Biochemist: How does a binder grip a site that mixes charged side chains, hydrophobic patches and exposed backbone, when water competes for every polar group? The target is a DUF167 domain-containing protein from Candidatus Nanohaloarchaeota archaeon SVXNc.

Its sequence: MTEFYVKVNPGSEEFKIENGLMPEIYLISEPENGRANSELTEKLSQVLDSRVGIVSGAKSRRKKLVTDLTEKELEKRLSSIQ

The starting 80-residue minibinder: SRTEREKLDDLRRAVEATRARRRAVAAPPEDESDDAFDALEDAMSEFVKAVGLPVPNFRRPPTFADMRAILDRLERRLSQ

Co-folded model of the target and the binder:
Amino acid sequence: MTEFYVKVNPGSEEFKIENGLMPEIYLISEPENGRANSELTEKLSQVLDSRVGIVSGAKSRRKKLVTDLTEKELEKRLSSIQ
Amino acid sequence: SRTEREKLDDLRRAVEATRARRRAVAAPPEDESDDAFDALEDAMSEFVKAVGLPVPNFRRPPTFADMRAILDRLERRLSQ
């Protein structure tokens, strides 16, 4: 299991992932009622083809996540998004 | 390009100014929100996206030291 950090931008026009200083996840959902968090875990699990959970930062733009990927697998998949 | 060099120099100055400002105000712990730091992080991220890095740092939120290291790395790439 690998913990990693992302910046989350809710209320976007589209779902997308960009690589700035950290991985940046753009979510369509608004932040209220856990909607953005639900989209985050669902969509990122699909992109990474692995389970994704939120460890901390549920109300923060910077979130700590966890995945079943190894660190090397995660690095490879994030680097391919460019 | 000269424009990318100018942006890099501006960002380096902004990193140092923001760090100095936080010290003068007795800066909060790194896990707290800071509008000036967040603005700097966003500007750095836009520059990084424009020039490209192979892999983002996903192991921790960026610090001033991380930003300096990234600017040093990008400067070396722009010099090639």

Structural biologist: Shape and chemistry must together repay the cost of shedding that water. Every structure and binding effect here is computed, not measured.

Biochemist: Does putting phenylalanine in place of binder Lys49, valines for Leu53 and Pro56, and isoleucine for Phe58 affect binding at all?

Structural biologist: Yes, it weakens predicted binding. Position 49 loses salt bridges to target Glu18 and Glu24, and Ile58 no longer reaches target Leu78. Either loss could matter.

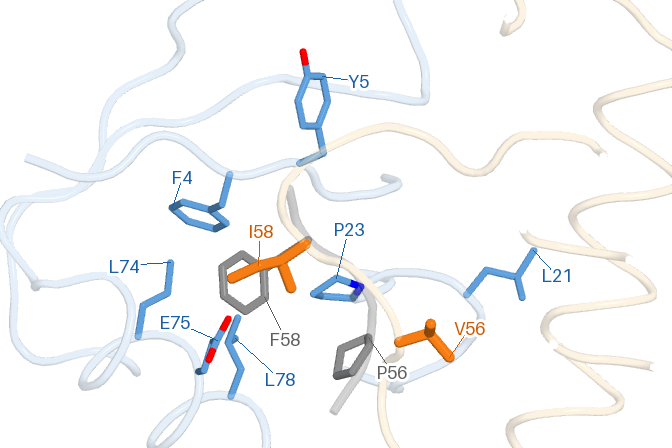
Isoleucine for Phe58 and valine for Pro56 near target Leu21 and Leu78, with old side chains gray, new ones orange and target residues blue. Here and below, any dashes link polar atoms that lie close in one sampled model; only those that persist from model to model count as bonds in the text.

Biochemist: Is a variant with tryptophan in place of Glu41, histidine for Arg59 and phenylalanine for Arg60 stronger or weaker?

Structural biologist: Far weaker in prediction, with no reliable placement. Glu41 pairs with target Arg61 and Arg62, and Arg59 with target Glu71, so removing those charges plausibly hurts.

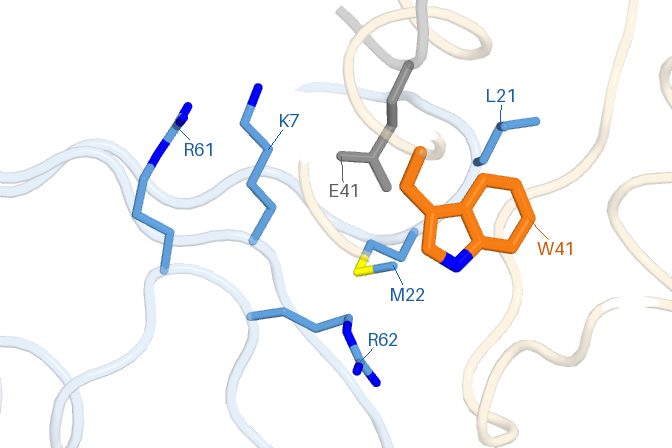
Tryptophan for Glu41 near target Leu21, Arg61 and Arg62.

Biochemist: How do alanines in place of Val48 and Pro56, with threonine for Val55, compare?

Structural biologist: They probably outperform the start, by prediction, and this becomes the working design. Ala48 gives up contact with target Gly20, but in the binder's loop Ala56 hydrogen-bonds to that glycine's backbone and nestles against target Asn19, Met22 and Pro23. Alanine has the backbone NH that proline lacks, which may help.

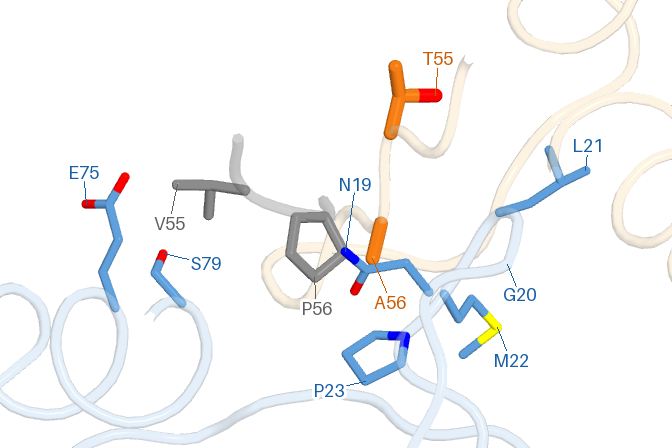
Alanine for Pro56 and threonine for Val55 beside target Asn19 through Pro23.

Biochemist: With glutamine in place of Pro54 and threonine for Ile70, does it bind less well?

Structural biologist: Yes, less well, as modelled. Gln54 loses proline's contact with target Asn19, while Thr70, in helix 3, still meets target Leu21 but offers less hydrophobic surface.

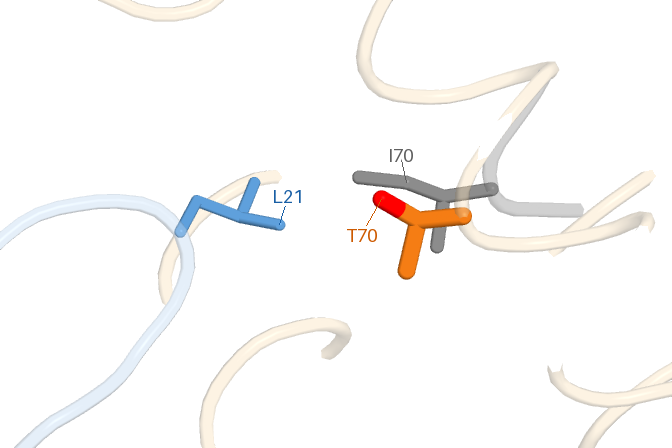
Threonine for Ile70 beside target Leu21.

Biochemist: Does glutamate in place of Asp38, with serine for Ala56, leucine for Phe58 and histidine for Pro62, weaken the interaction?

Structural biologist: Yes, the computed interaction weakens greatly, and its geometry is uncertain. Phe58 normally sits among target Phe4, Pro23, Leu74 and Leu78, and Pro62 against target Leu21 and Met22. Both hydrophobic fits may suffer.

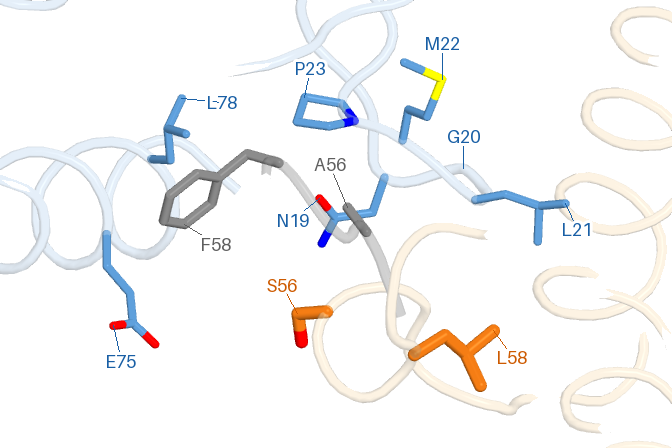
Leucine for Phe58 and serine for Ala56, overlaid on the earlier pose near target Pro23 and Leu78.

Biochemist: Does lysine in place of Asp31, with tyrosine for Met44 and leucine for Phe58, change anything?

Structural biologist: Yes, expected binding falls sharply, without a dependable pose. The substitutions could disturb Asp31's hydrogen bond to target Gly57, Met44's contact with target Leu21, or Phe58's pocket.

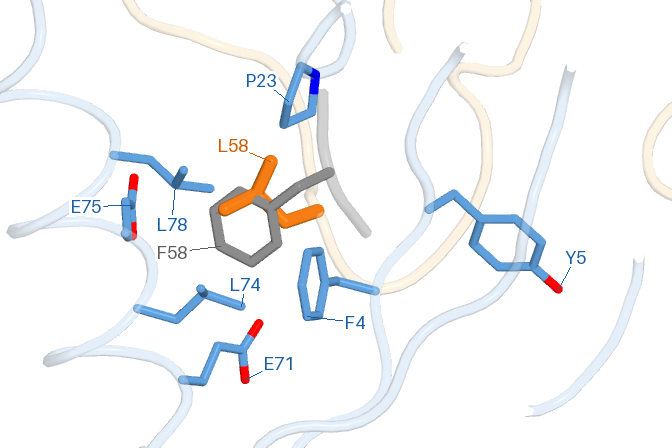
Leucine for Phe58 near target Phe4, Leu74 and Leu78.

Biochemist: Stronger or weaker with lysine in place of Pro29 and isoleucine for Asp38?

Structural biologist: Much weaker, in a prediction that finds no clear binding mode. Pro29 has no steady contact but may shape its loop, and isoleucine cannot replace Asp38's salt bridge to target Arg62.

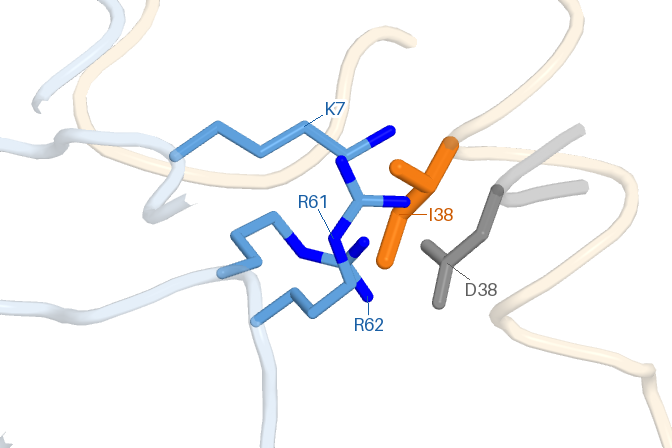
Isoleucine for Asp38, overlaid on the earlier pose near target Lys7, Arg61 and Arg62.

Biochemist: Evaluate glycine in place of Ala26 with arginine for Lys49.

Structural biologist: This variant is predicted to outperform the working design, and replaces it. Position 26 makes no lasting contact. Arg49, in helix 2, keeps the bridges to target Glu18 and Glu24 and adds a hydrogen bond to target Asn19's backbone. Its broad guanidinium group may serve these neighboring acceptors better.

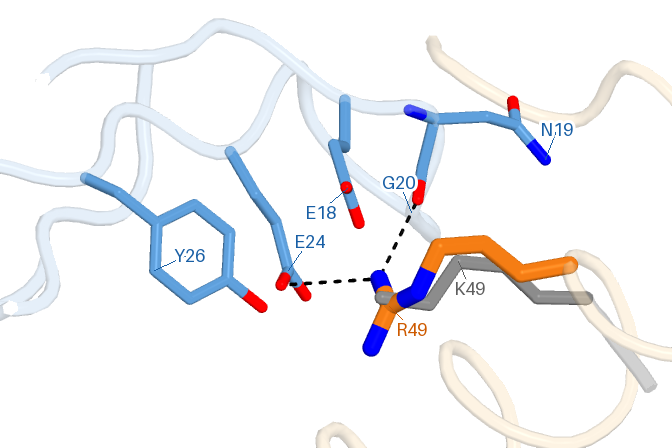
Arginine for Lys49 near target Glu18, Asn19 and Glu24.

Biochemist: Does it bind less well with valine in place of Thr55, aspartate for Asn57 and methionine for Phe58?

Structural biologist: Yes, far less well in the model. Val55, lacking a hydroxyl, loses the hydrogen bonds to target Asn19 and Gly20, and Asp57 loses the backbone bond to target Leu21. Met58 retains most pocket contacts, so I suspect the broken polar network.

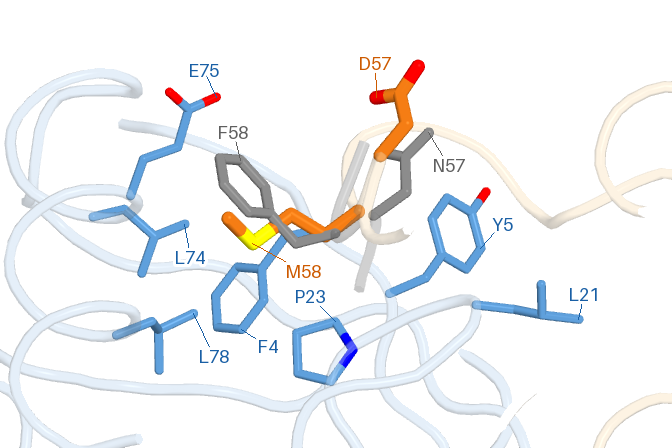
Methionine for Phe58 and aspartate for Asn57 near target Phe4, Tyr5 and Leu21.

Biochemist: On this working design, does glutamine in place of Pro54 with threonine for Ile70 weaken the interaction?

Structural biologist: No, predicted binding is essentially unaffected, and the pair isn't kept. Thr70 still meets target Leu21. Pro54 now only grazes target Asn19, as does glutamine, so there may be less to lose than before.

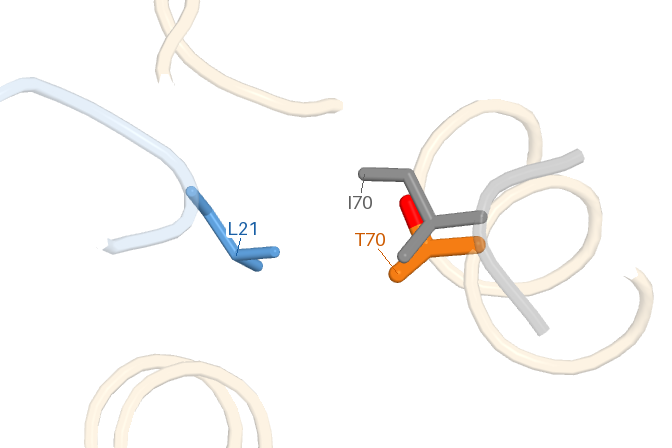
Threonine for Ile70 beside target Leu21.

Biochemist: Does tyrosine in place of Pro54, with leucine for Ala56 and methionine for Ile70, affect binding?

Structural biologist: Yes, modelled binding is much weaker. Leu56 abandons the backbone bonds to target Asn19 and Gly20 and lies against target Leu78 and Ser79, suggesting that bulk displaces the loop. Tyr54 finds no steady partner, while Met70 stays on target Leu21.

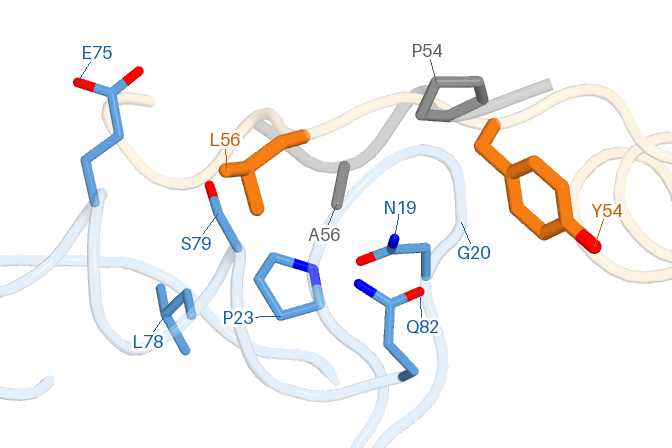
Leucine for Ala56 and tyrosine for Pro54 near target Asn19, Leu78 and Ser79.

Biochemist: Which describes glutamine in place of Asp31 with asparagine for Met44, stronger or weaker?

Structural biologist: Far weaker by prediction, with no trustworthy arrangement. Asp31 merely brushes target Arg62, so the likelier cause is a short polar amide replacing methionine against target Leu21.

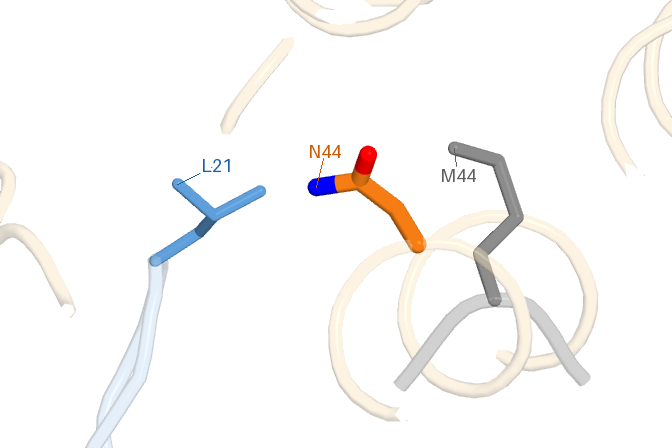
Asparagine for Met44 beside target Leu21.

Biochemist: Evaluate glycine in place of Ala14, alanine for Val25, glutamine for Pro54 and lysine for Met67.

Structural biologist: They are expected to bind better, and all carry forward. The contacts don't explain why. Positions 14 and 25, in helix 1, lack steady contacts, Gln54 skims target Asn19 and Gln82, and Lys67 trades packing on target Leu21 for a like charge near target Arg62.

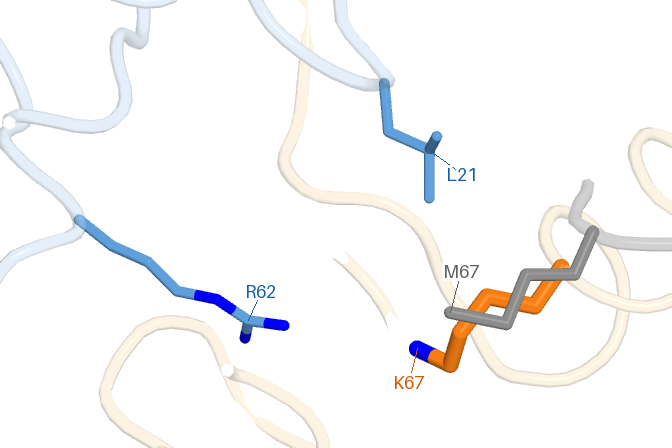
Lysine for Met67 near target Leu21 and Arg62.

Biochemist: Does isoleucine in place of Ser45, with leucine for Pro61, weaken the interaction?

Structural biologist: Yes, severely, in a prediction with no settled pose. Ser45 hydrogen-bonds to target Glu24 and the backbone of target Leu21, which isoleucine's bulky hydrocarbon cannot do. Pro61's fit against target Tyr5 may also suffer.

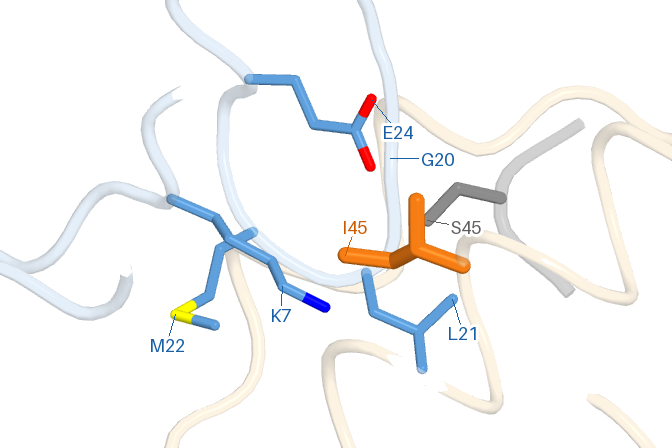
Isoleucine for Ser45, overlaid on the earlier pose near target Gly20, Leu21 and Glu24.

Biochemist: Is binding poorer with phenylalanine in place of Gln54, leucine for Lys67 and threonine for Ile70?

Structural biologist: Yes, poorer as computed. Phe54 gains packing against target Asn19 and Gln82, but Leu67 and Thr70 hardly reach target Leu21. Losing isoleucine's contact may outweigh the gain.

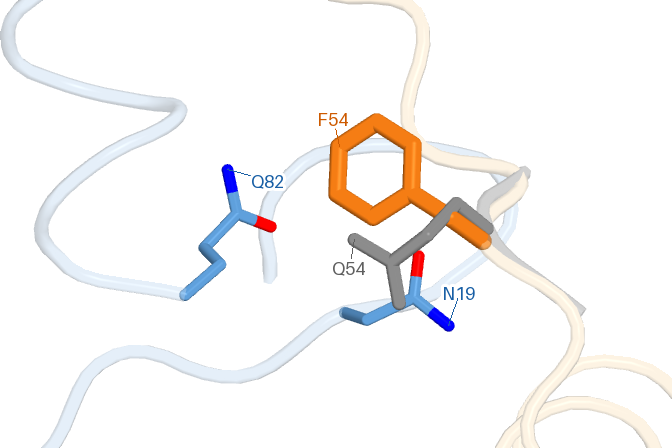
Phenylalanine for Gln54 near target Asn19 and Gln82.

Biochemist: Does proline in place of Asp31, with glutamine for Arg49, phenylalanine for Leu53 and leucine for Phe58, do anything?

Structural biologist: Yes, predicted binding drops steeply, leaving the complex ill defined. Neutral glutamine cannot keep Arg49's salt bridges, leucine removes the pocket's aromatic ring, and Leu53's backbone bond to target Asn19 may be disturbed.

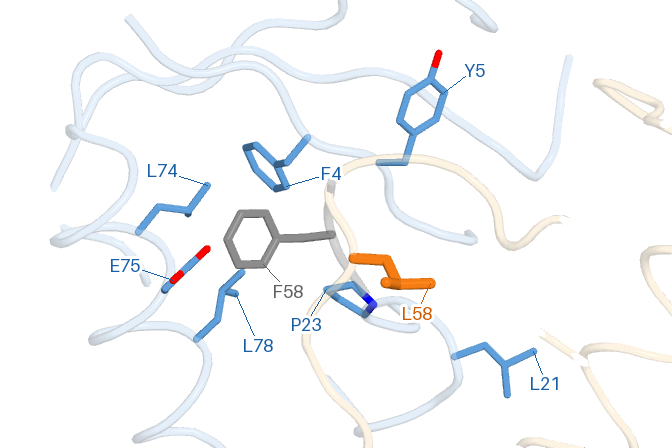
Leucine for Phe58 near target Phe4, Pro23 and Leu78.

Biochemist: Stronger or weaker with valine in place of Glu30, asparagine for Asp34, methionine for Gln54 and isoleucine for Pro61?

Structural biologist: Far weaker, as modelled. None of the new residues holds a contact. Position 61 leaves target Tyr5, and Arg49 loses packing on target Glu18 and Asn19, perhaps because proline's rigidity helps seat the binder.

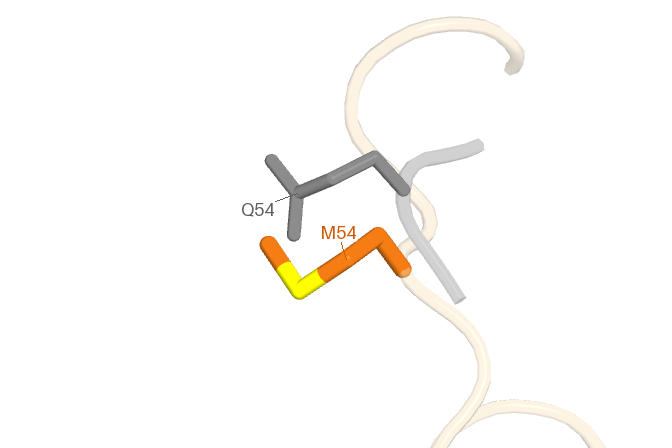
Methionine for Gln54, with the old binder overlaid on the new pose and no target residue close enough to draw.

Biochemist: Which design comes out best overall?

Structural biologist: The one carrying Gly14, Ala25, Gly26, Ala48, Arg49, Gln54, Thr55, Ala56 and Lys67. It is predicted to bind far better than the start, with a confidently modelled interface.

Its sequence: SRTEREKLDDLRRGVEATRARRRAAGAPPEDESDDAFDALEDAMSEFARAVGLQTANFRRPPTFADKRAILDRLERRLSQ

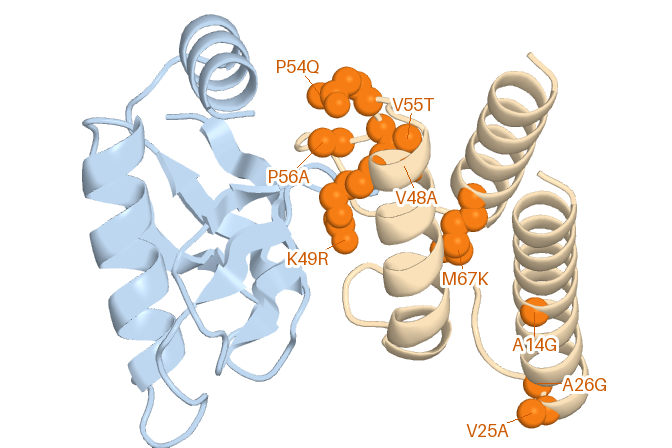
The final complex, with target pale blue, binder pale orange and side chains differing from the start as orange spheres.

Biochemist: So what does this target want?

Structural biologist: The predictions favor a binder loop that hydrogen-bonds along target Asn19, Gly20 and Leu21, using polar Thr55, small Ala56 and Asn57's backbone. Beside it, aromatic Phe58 fills the hydrophobic pocket and Pro61 rests on target Tyr5.

On helix 2, they favor acids at 38, 41 and 42 facing target Lys7, Arg61 and Arg62, a small hydroxyl at 45, and arginine at 49 for target Glu18 and Glu24. Binder Arg59 pairs with target Glu71 and Glu75, while nonpolar binder Met44, Pro62 and Ile70 surround target Leu21.

The substitutions come in groups, so individual roles remain inferences. Still, the predictions disfavor variants that remove those charges, crowd positions 45 or 56, make 44 polar, or replace Phe58 or Pro61.